# Mutational analysis of an antibody Fv designed against ribosomal protein uL24

Target, large ribosomal subunit protein uL24: MQKIRRDDEIIVIAGKDKGKRGKVLKVLADDRLVIGGVNLVKRHTKPNPMAGVQGGIVEKEAPLHASNVAIFNGETNKADRVGFKVEDGKKIRVFKSTQKAVDA

Starting Fv: VH: EVQLVESGGGLVQPGGSLRLSCAASGFTFSDHGMNWVRQAPGKGLEWVGQILSKKYGYTTHYAESVKGRFTISRDDSKNSLYLQMNSLKTEDTAVYYCARGGSVKNGLDYWGQGTTVTVSS VL: DIVMTQTPLSLSVTPGQPASISCKSSQSLVYDGVLQVLNWVLQKPGQSPQRLIYEYKNRDSGVPDRFSGSGSGTDFTLKISRVEAEDVGVYYCMQPLNGYTFGQGTKLEIK

Computed backbone of the complex, before any changes:
């Protein structure tokens, strides 16, 4: 069972973006994540007038390793860890500090 | 404020013709590609076609279902988009929306209120 | 043509509960190796369509932050963290890369 999933709120705990929060946009292989507003890199793009793409320099989230992030607990306003418990015969993710469901 | 107002809808017999207009305001019309999107009664959205901005030569593109029958044009001096519909079929019955192509935020960022075209005997 | 497939086609949600809508495209929506050009559009009852999300994750101006987009390539999701009565309507995903094609729509209703 994956600890960090798409759409989780995370906080960066290491590296140049330490302290930034963002939503997980994609979970990749090898424990890497793409996180909104985090680890931005600049790329040049070509115009596509049919699609309404202006082109030029855009920022794109580059993947970063999950070890650089923690789940963010909105109730405590702090970084937290993911635990699991069985509820109604199903294994669910919980915040370790509060034991409340991550997927409320 | 961006505004798009469609007009010219009505009742027409199969095989007939109709010309729709879309009046634009609140933005630099000549900087944007413009689109027609339709919605048959009780159905989803279907793109009809587009005309690109002056910068891109006013190039037009059409959905296959209307190619050869519909013609999109624009008059930047009047901030107006047009849809000439010929050889109309009952399946062309729909609400027709004018939609602005984005120049910074791609896709269709503003939509008009629509004008209704009914094709029936 | 790029086919856009939405699931579910309808949702009935208790107010305050989350909602999730999936959109899958028959081809990648990554433009020039960089931009994922998926849009989400809402049509409220009796109204014309309005765009909610551009470039798969970016909210348009005035769209509440309870709406969020995520995904990559061919697999995209729109989430509403806490559904409100004003959120009822039909949600469409749309791609602009090869003509413009829309998903079938997902009707959101309040239970």
């Amino acid at each position: 069972m994956q600890k960090i999933r798409r759409d989780d709120e995370i906080i960066v705990i290491a590296g140049k973006d330490k302290g930034k929060r963002g939503k997980v946009l994609k979970v990749l292989a090898d424990d890497r994540l793409v996180i909104g507003g985090v680890n931005l890199v600049k790329r040049h793009t070509k115009p596509n007038p049919m699609a309404g793409v202006q082109g030029g320099i855009v920022e794109k989230e580059a993947p970063l390793h999950a070890s650089n992030v923690a789940i963010f607990n909105g109730e405590t306003n702090k970084a937290d860890r993911v635990g699991f418990k069985v509820e109604d015969g199903k294994k669910i993710r919980v915040f370790k500090s509060t034991q409340k469901a991550v997927d409320a | 404020e961006v505004q798009l107002v469609e007009s010219g809808g009505g009742l027409v017999q199969p095989g007939g013709s109709l010309r729709l207009s879309c009046a634009a305001s609140g933005f630099t019309f000549s900087d944007h590609g413009m689109n027609w999107v339709r919605q048959a009664p009780g159905k989803g959205l279907e793109w009809v076609g587009q005309i690109l901005s002056k910068k891109y030569g006013y190039t037009t593109h059409y959905a296959e279902s209307v190619k050869g029958r519909f013609t999109i044009s624009r008059d930047d001096s009047k901030n107006s988009l047009y849809l000439q519909m010929n050889s109309l079929k009952t399946e062309d019955t729909a609400v027709y929306y004018c939609a602005r192509g984005g120049s910074v935020k791609n896709g269709l960022d503003y939509w008009g209120q629509g004008t209704t075209v009914t094709v029936s005997s | 043509d790029i086919v856009m497939t939405q699931t579910p086609l309808s949702l009935s949600v208790t107010p305050g509960q989350p909602a999730s809508i999936s959109c899958k495209s028959s081809q990648s929506l990554v433009y020039d190796g960089v931009l994922q050009v998926l849009n989400w559009v809402l049509q409220k009852p009796g109204q014309s369509p309005q765009r909610l999300i551009y470039e798969y994750k970016n909210r348009d101006s005035g769209v509440p932050d309870r709406f969020s987009g995520s995904g990559s390539g061919t697999d995209f999701t729109l989430k509403i963290s806490r559904v409100e009565a004003e959120d009822v309507g039909v949600y469409y995903c749309m791609q602009p890369l090869n003509g413009y094609t829309f998903g079938q729509g997902t009707k959101l209703e309040i239970k």

The site combines a protruding loop and short helix, running from Thr45 to Gln54, with neighbouring strands rich in charged residues. In the starting design, CDR-H2, CDR-H3 and CDR-L3 surround the helical Pro49, Met50 and Ala51, while CDR-L1 lies along Thr45 to Asn48. CDR-L2 meets Leu25 and Glu61, and the light-chain framework reaches Arg6, Asp7, Lys23 and Lys26.

Binder residues carry the prefix H: or L: for the heavy or light chain, and target residues have no prefix. Numbering is sequential along each chain. All structures and effects on binding are computational predictions, not measurements.

## 1. H:S103Q, L:Y31D and L:P96W

Combining H:S103Q, L:Y31D and L:P96W gives a far poorer predicted binder than the starting design. Originally, L:Tyr31 in CDR-L1 hydrogen-bonds to the backbone of Lys46 and Pro47 and lies against Lys46, Asn48 and Val53. L:Pro96 rests on Ala51, and H:Ser103 only grazes the target. Aspartate lacks both the ring and the donor group of tyrosine, which may contribute, but the variant has no reliable modelled pose and the mutations cannot be separated.

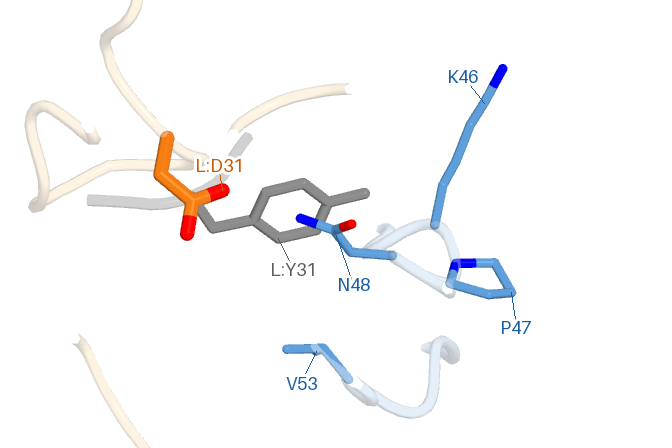
L:Y31D is shown with the old side chain in gray, the new one in orange, and target Lys46, Pro47, Asn48 and Val53 in blue. The close-ups each come from a single predicted structure, whose polar contacts are dashed; only those that persist from model to model count as bonds in the text.

## 2. L:L35F

The CDR-L1 mutation L:L35F ranks lower than the starting design. The leucine sits against Thr45 and Val58. Phenylalanine is also hydrophobic, but its larger, rigid ring may fit that surface less well. The variant cannot be placed with confidence, so this remains an inference.

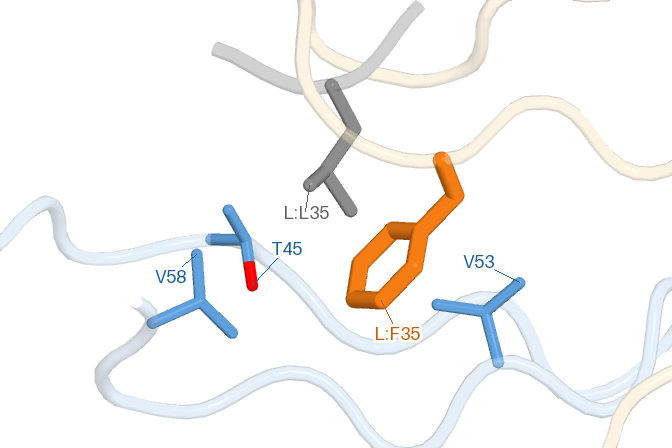
L:L35F is shown beside target Thr45, Val53 and Val58.

## 3. H:S103T, H:N106G and L:K57Y

With H:S103T, H:N106G and L:K57Y, the Fv is predicted to bind more weakly than the starting design. The mutations alter the peripheral H:Ser103, remove the H:Asn106 side chain from beside Gly52 and Val53, and replace L:Lys57, which touches Leu25 and forms a salt bridge with Glu61. No dependable pose shows what the new residues do, and the loss cannot be assigned to any one of them.

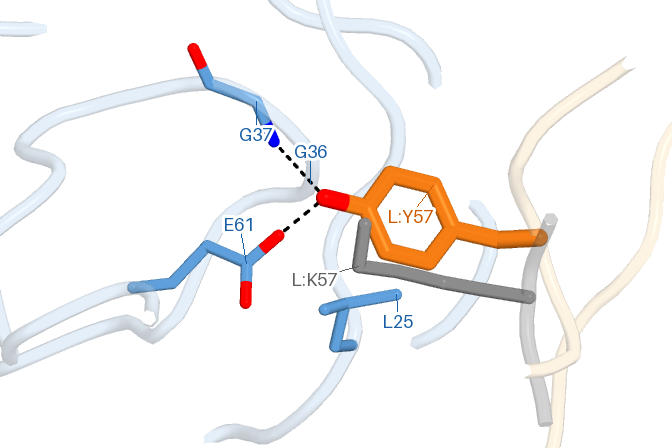
L:K57Y is shown with target Leu25, Gly36, Gly37 and Glu61.

## 4. H:N106L

H:N106L, in CDR-H3, is predicted to be severely damaging, so the starting design remains the running best. The asparagine lies against Gly52 and Val53, where the target glycine leaves its backbone accessible. A bulky nonpolar group may be a poor partner for that backbone, although the variant's own placement is uncertain.

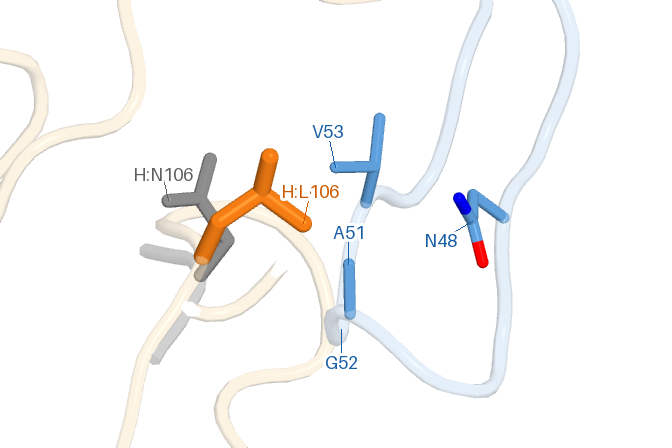
H:N106L is overlaid on the earlier design's pose, near target Asn48, Ala51, Gly52 and Val53.

## 5. H:S103L, L:D32H and L:P96Y

The variant carrying H:S103L, L:D32H and L:P96Y ranks lower than the starting design. L:Asp32 in CDR-L1 contacts Lys46 and hydrogen-bonds to its backbone. Histidine gives up the negative charge beside that lysine, while tyrosine in place of L:Pro96 adds bulk near Ala51. Either could be unfavorable, but without a trustworthy pose their effects cannot be distinguished from that of H:S103L.

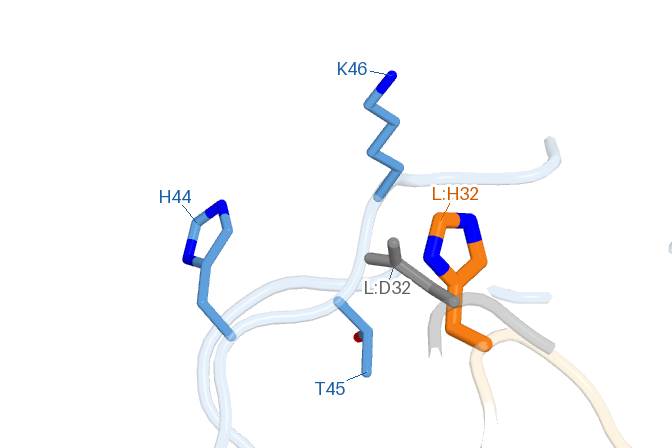
L:D32H is shown next to target His44, Thr45 and Lys46.

## 6. L:K57Y

On its own, L:K57Y gives a better predicted binder and becomes the running best. This CDR-L2 tyrosine keeps the contact with Leu25 and exchanges the Glu61 salt bridge for packing and a hydrogen bond with the same residue. A ring tipped with a hydroxyl appears to suit this partly hydrophobic, partly charged patch.

The gain comes despite lost hydrogen bonds from L:Gly33 to Lys60 and from L:Ser72 to Lys26, and a lost contact between L:Leu35 and Val58. It also suggests that the decline in variant 3 involves the heavy-chain mutations.

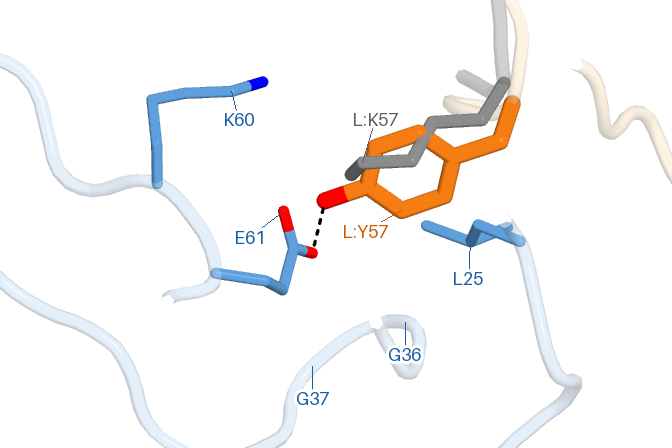
L:K57Y is shown among target Leu25, Lys60 and Glu61.

## 7. H:K105G, L:Y31W and L:P96M

Adding H:K105G, L:Y31W and L:P96M to the new running best is predicted to be damaging. Tryptophan preserves the tyrosine's packing and its bond to the Lys46 backbone, but not the bond to Pro47. L:Met96 loses the proline's contact with Ala51, and H:Gly105 makes no lasting contact where lysine brushed Gly52.

The pose also shifts. The heavy chain gains contacts along Gly52 to Gln54, but the hydrogen bonds from H:Gln50 to Met50 and from H:Gly107 to Ala51 disappear. A looser hold on the short helix may account for the result.

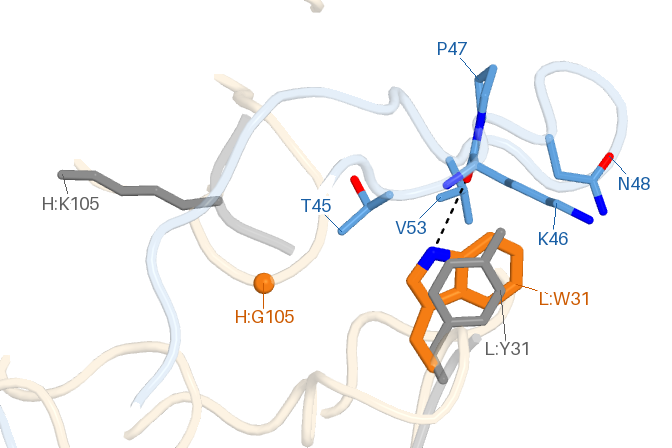
L:Y31W and H:K105G are shown with target Lys46, Pro47, Asn48 and Val53.

## 8. L:Y31F

L:Y31F ranks far lower than the running best. The mutation removes only the hydroxyl, the group through which tyrosine bonds to the backbone of Lys46 and Pro47, yet the variant has no well-defined pose. An aromatic ring alone therefore seems insufficient, and the hydroxyl probably anchors CDR-L1 on the target loop.

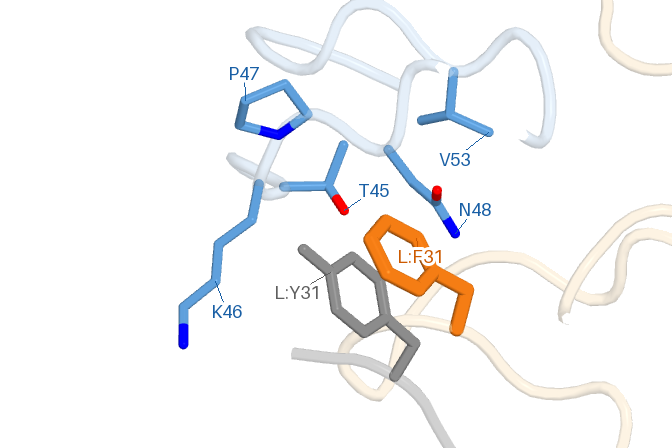
L:Y31F is shown against target Thr45 to Asn48 and Val53.

## 9. H:V104N

H:V104N is predicted to be tolerated, ranking about level with the running best, and is not carried forward. Valine at this CDR-H3 position only skims Gln54, whereas asparagine settles against it. The closer contact brings no evident benefit, perhaps because polar groups at the interface edge interact about as well with water.

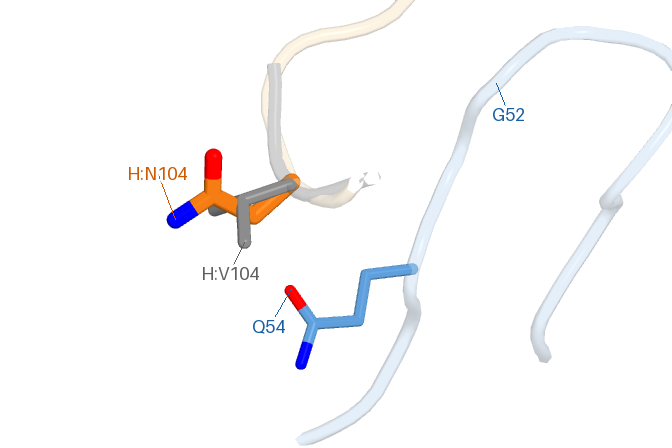
H:V104N is shown near target Gly52 and Gln54.

## 10. L:Q36E

The L:Q36E variant is predicted to bind much more tightly and becomes the running best, retaining L:K57Y. Glutamine at this CDR-L1 position scarcely reaches Lys26, but glutamate forms a salt bridge with it. L:Tyr57 also gains a hydrogen bond to Lys60. Glutamine and glutamate are almost the same size, so the benefit most likely comes from placing a negative charge beside the target lysine.

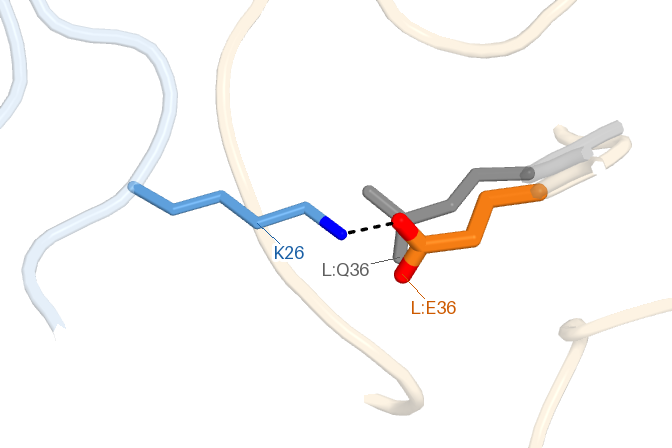
L:Q36E is shown with target Lys26.

## 11. H:Q50M, H:L52H and L:Y56M

Together, H:Q50M, H:L52H and L:Y56M make a far poorer predicted binder than the running best. In CDR-H2, methionine cannot reproduce the hydrogen bond from H:Gln50 to the backbone of target Met50, although H:His52 keeps the packing on Pro49 and Met50 and adds a bond to the Pro49 backbone. In CDR-L2, L:Met56 largely withdraws from Leu25 and Lys26.

Elsewhere, new bonds to Gln54 and Asn48 appear, while the bond from H:Gly107 to Ala51 and some packing on Gly52 and Val53 vanish. The losses apparently outweigh the gains, but no single mutation can be blamed.

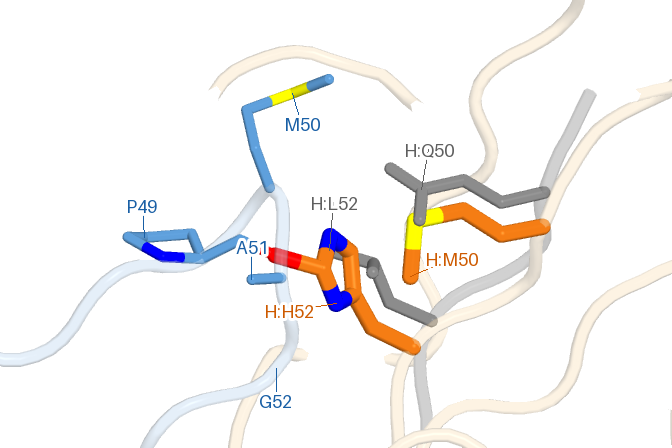
H:L52H and H:Q50M are shown around target Pro49, Met50, Ala51 and Gly52.

## 12. H:G102R, H:S103A and L:Y57L

The combination of H:G102R, H:S103A and L:Y57L is predicted to be strongly damaging. L:Leu57 still touches Leu25 but lacks the tyrosine's hydrogen bonds to Lys60 and Glu61. In CDR-H3, H:Arg102 stays as marginal as the glycine it replaces, and H:Ala103 gains a backbone bond with Gln54 while H:Gly107 loses its bond with Ala51. The result fits a need for polar contacts at L:57, although the CDR-H3 mutations may share responsibility.

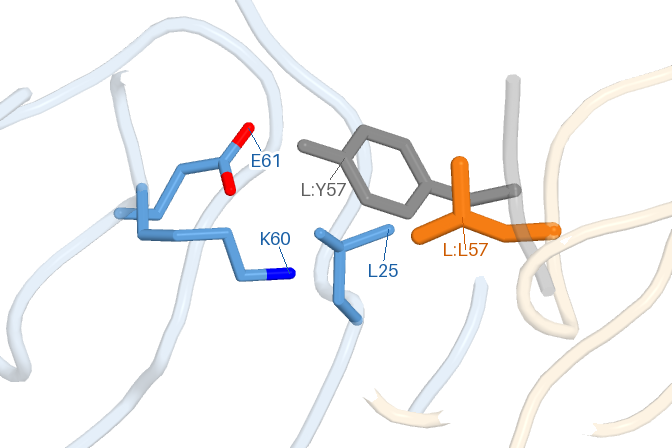
L:Y57L is shown beside target Leu25, Lys60 and Glu61.

## 13. L:L97K

L:L97K, in CDR-L3, ranks lower than the running best. Leucine lightly touches Asn48 and Ala51, and lysine keeps only a faint contact with Asn48. H:Asn106 also ceases to lie against Gly52. These small differences do not clearly explain the decline.

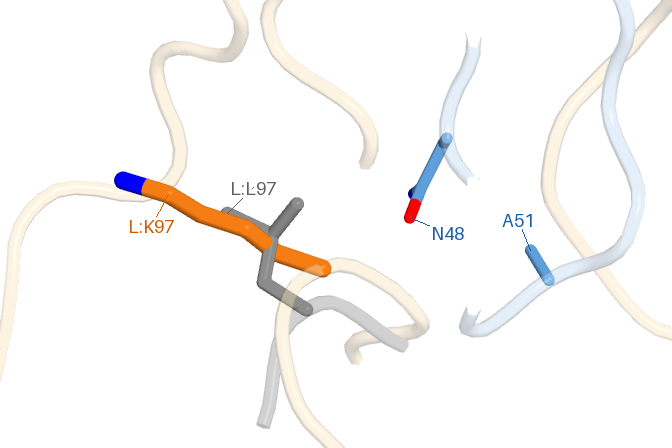
L:L97K is shown near target Asn48 and Ala51.

## 14. H:K105G, H:N106G and L:L97K

The variant with H:K105G, H:N106G and L:L97K ranks higher, and all three mutations join the running best. H:Gly106 replaces the asparagine's packing on Gly52 and Val53 with a main-chain hydrogen bond to Gly52, while H:Gly105 and L:Lys97 remain peripheral. Elsewhere, L:Tyr100 gains packing on Met50, L:Val34 meets Lys60 and L:Asp75 forms a salt bridge with Arg6, though some light-chain contacts with Val53 and Leu25 are lost.

Consecutive glycines may let CDR-H3 follow the target backbone more closely. Each mutation has already appeared in a lower-ranking variant, L:L97K by itself, so the benefit seems to depend on context.

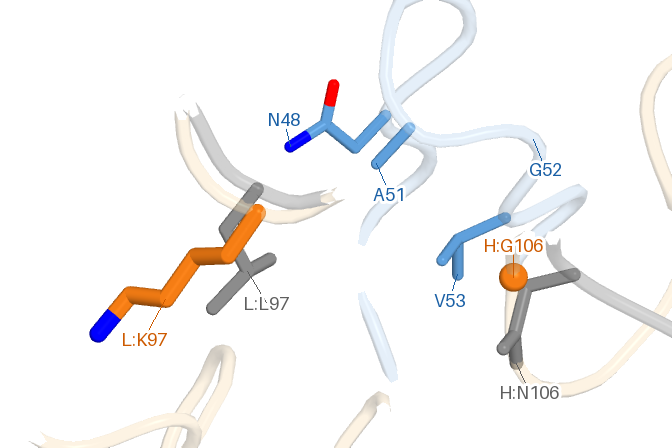
H:N106G and L:L97K are shown with target Asn48, Ala51, Gly52 and Val53.

## 15. L:D32W

With L:D32W, the Fv is predicted to bind far more weakly than the running best. Tryptophan still lies against Lys46 but loses the aspartate's hydrogen bond to its backbone. Nearby L:Val34 separates from Thr45 and Lys60, and H:Gln50 loses its packing on Met50. As variant 5 also hints, a small acidic hydrogen-bond acceptor appears to suit this position better than a ring.

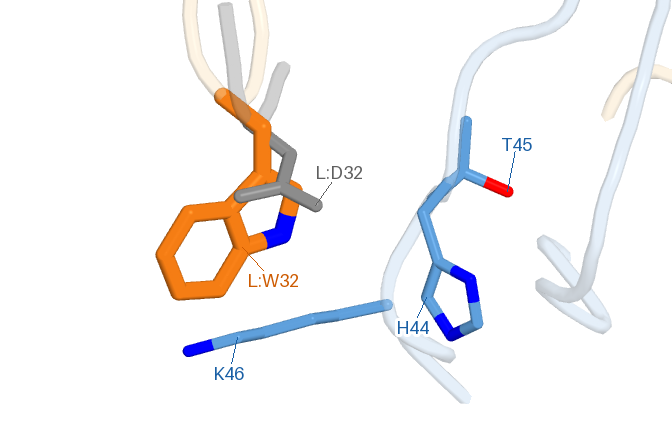
L:D32W is shown alongside target His44, Thr45 and Lys46.

## 16. L:V34E

L:V34E yields a poorer predicted binder than the running best. Valine at this CDR-L1 position nestles among Arg43, Thr45 and Lys60. Glutamate forms a salt bridge with Arg43 but gives up Thr45 and Lys60, and L:Leu35 also loses Thr45. A new bond from L:Tyr100 to the Ala51 backbone does not compensate. Unlike L:Q36E, this mutation adds charge at the expense of existing packing, which may explain the opposite outcome.

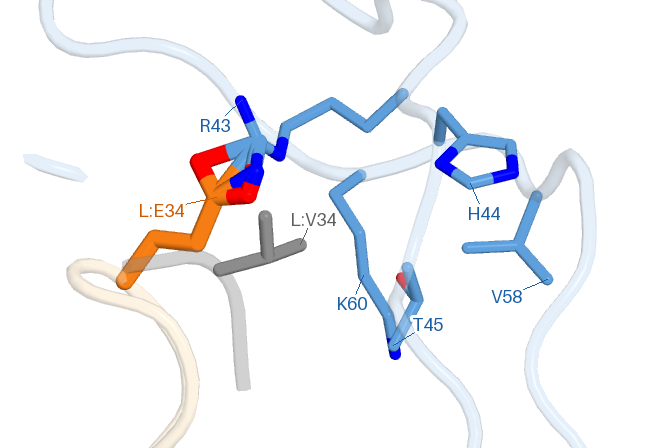
L:V34E is shown among target Arg43, Thr45, Val58 and Lys60.

## 17. L:Y100G

L:Y100G is predicted to be highly damaging. The CDR-L3 tyrosine covers Met50 and Ala51 and hydrogen-bonds to the Met50 backbone, whereas glycine makes no persistent contact. H:Leu52 also loses touch with Met50, suggesting that the tyrosine helps both chains enclose this target residue.

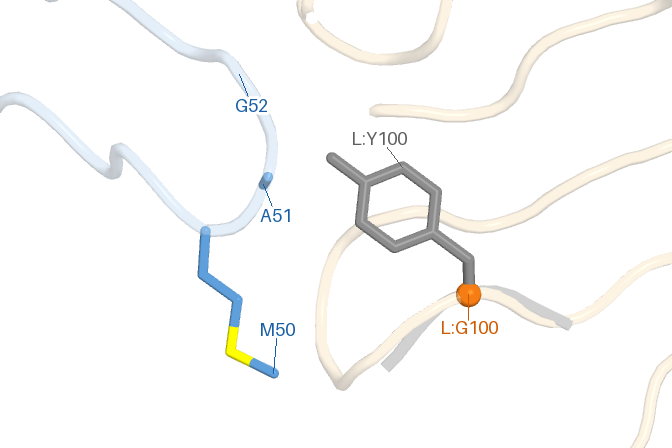
L:Y100G is shown with target Met50, Ala51 and Gly52.

## The best design

Variant 14 is the best overall. It carries H:K105G, H:N106G, L:Q36E, L:K57Y and L:L97K, ranks far higher than the starting design, and has a confidently predicted interface.

Final Fv: VH: EVQLVESGGGLVQPGGSLRLSCAASGFTFSDHGMNWVRQAPGKGLEWVGQILSKKYGYTTHYAESVKGRFTISRDDSKNSLYLQMNSLKTEDTAVYYCARGGSVGGGLDYWGQGTTVTVSS VL: DIVMTQTPLSLSVTPGQPASISCKSSQSLVYDGVLEVLNWVLQKPGQSPQRLIYEYYNRDSGVPDRFSGSGSGTDFTLKISRVEAEDVGVYYCMQPKNGYTFGQGTKLEIK

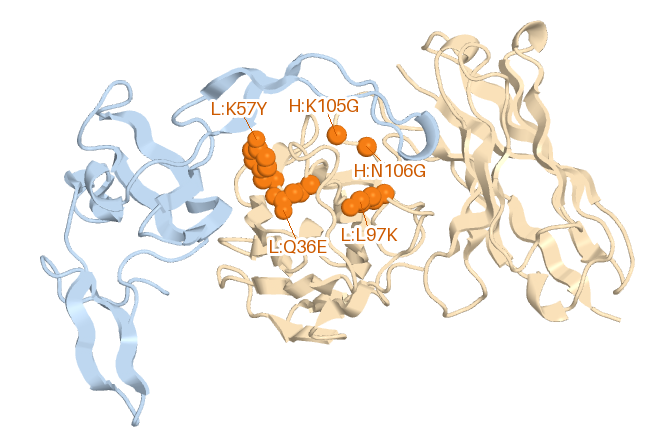
The final complex is shown with the target in pale blue, the binder in pale orange, and side chains that differ from the start as orange spheres.

## What the target wants from a binder

Along the target loop and helix, the predictions favor side chains that combine packing with hydrogen bonds to the backbone: tyrosine at L:31 and L:100, and aspartate at L:32. They also favor a glycine-rich CDR-H3 beside Ala51 and Gly52, at least in combination with L:Lys97. The bond from H:Gly107 to Ala51 is absent in several lower-ranking variants and appears worth preserving.

On the strands, the favored residues are glutamate at L:36, facing Lys26, and tyrosine at L:57, spanning Leu25, Lys60 and Glu61. Aliphatic side chains suit L:34 and L:35, near Thr45. Light-chain framework contacts with Arg6 and Asp7 complete the modelled interface, though no variant tests them directly.

The predictions argue against removing the L:Tyr31 hydroxyl or the L:Tyr100 side chain, placing rings at L:32 or L:35, putting leucine at H:106, and trading the packing of L:Val34 for a salt bridge.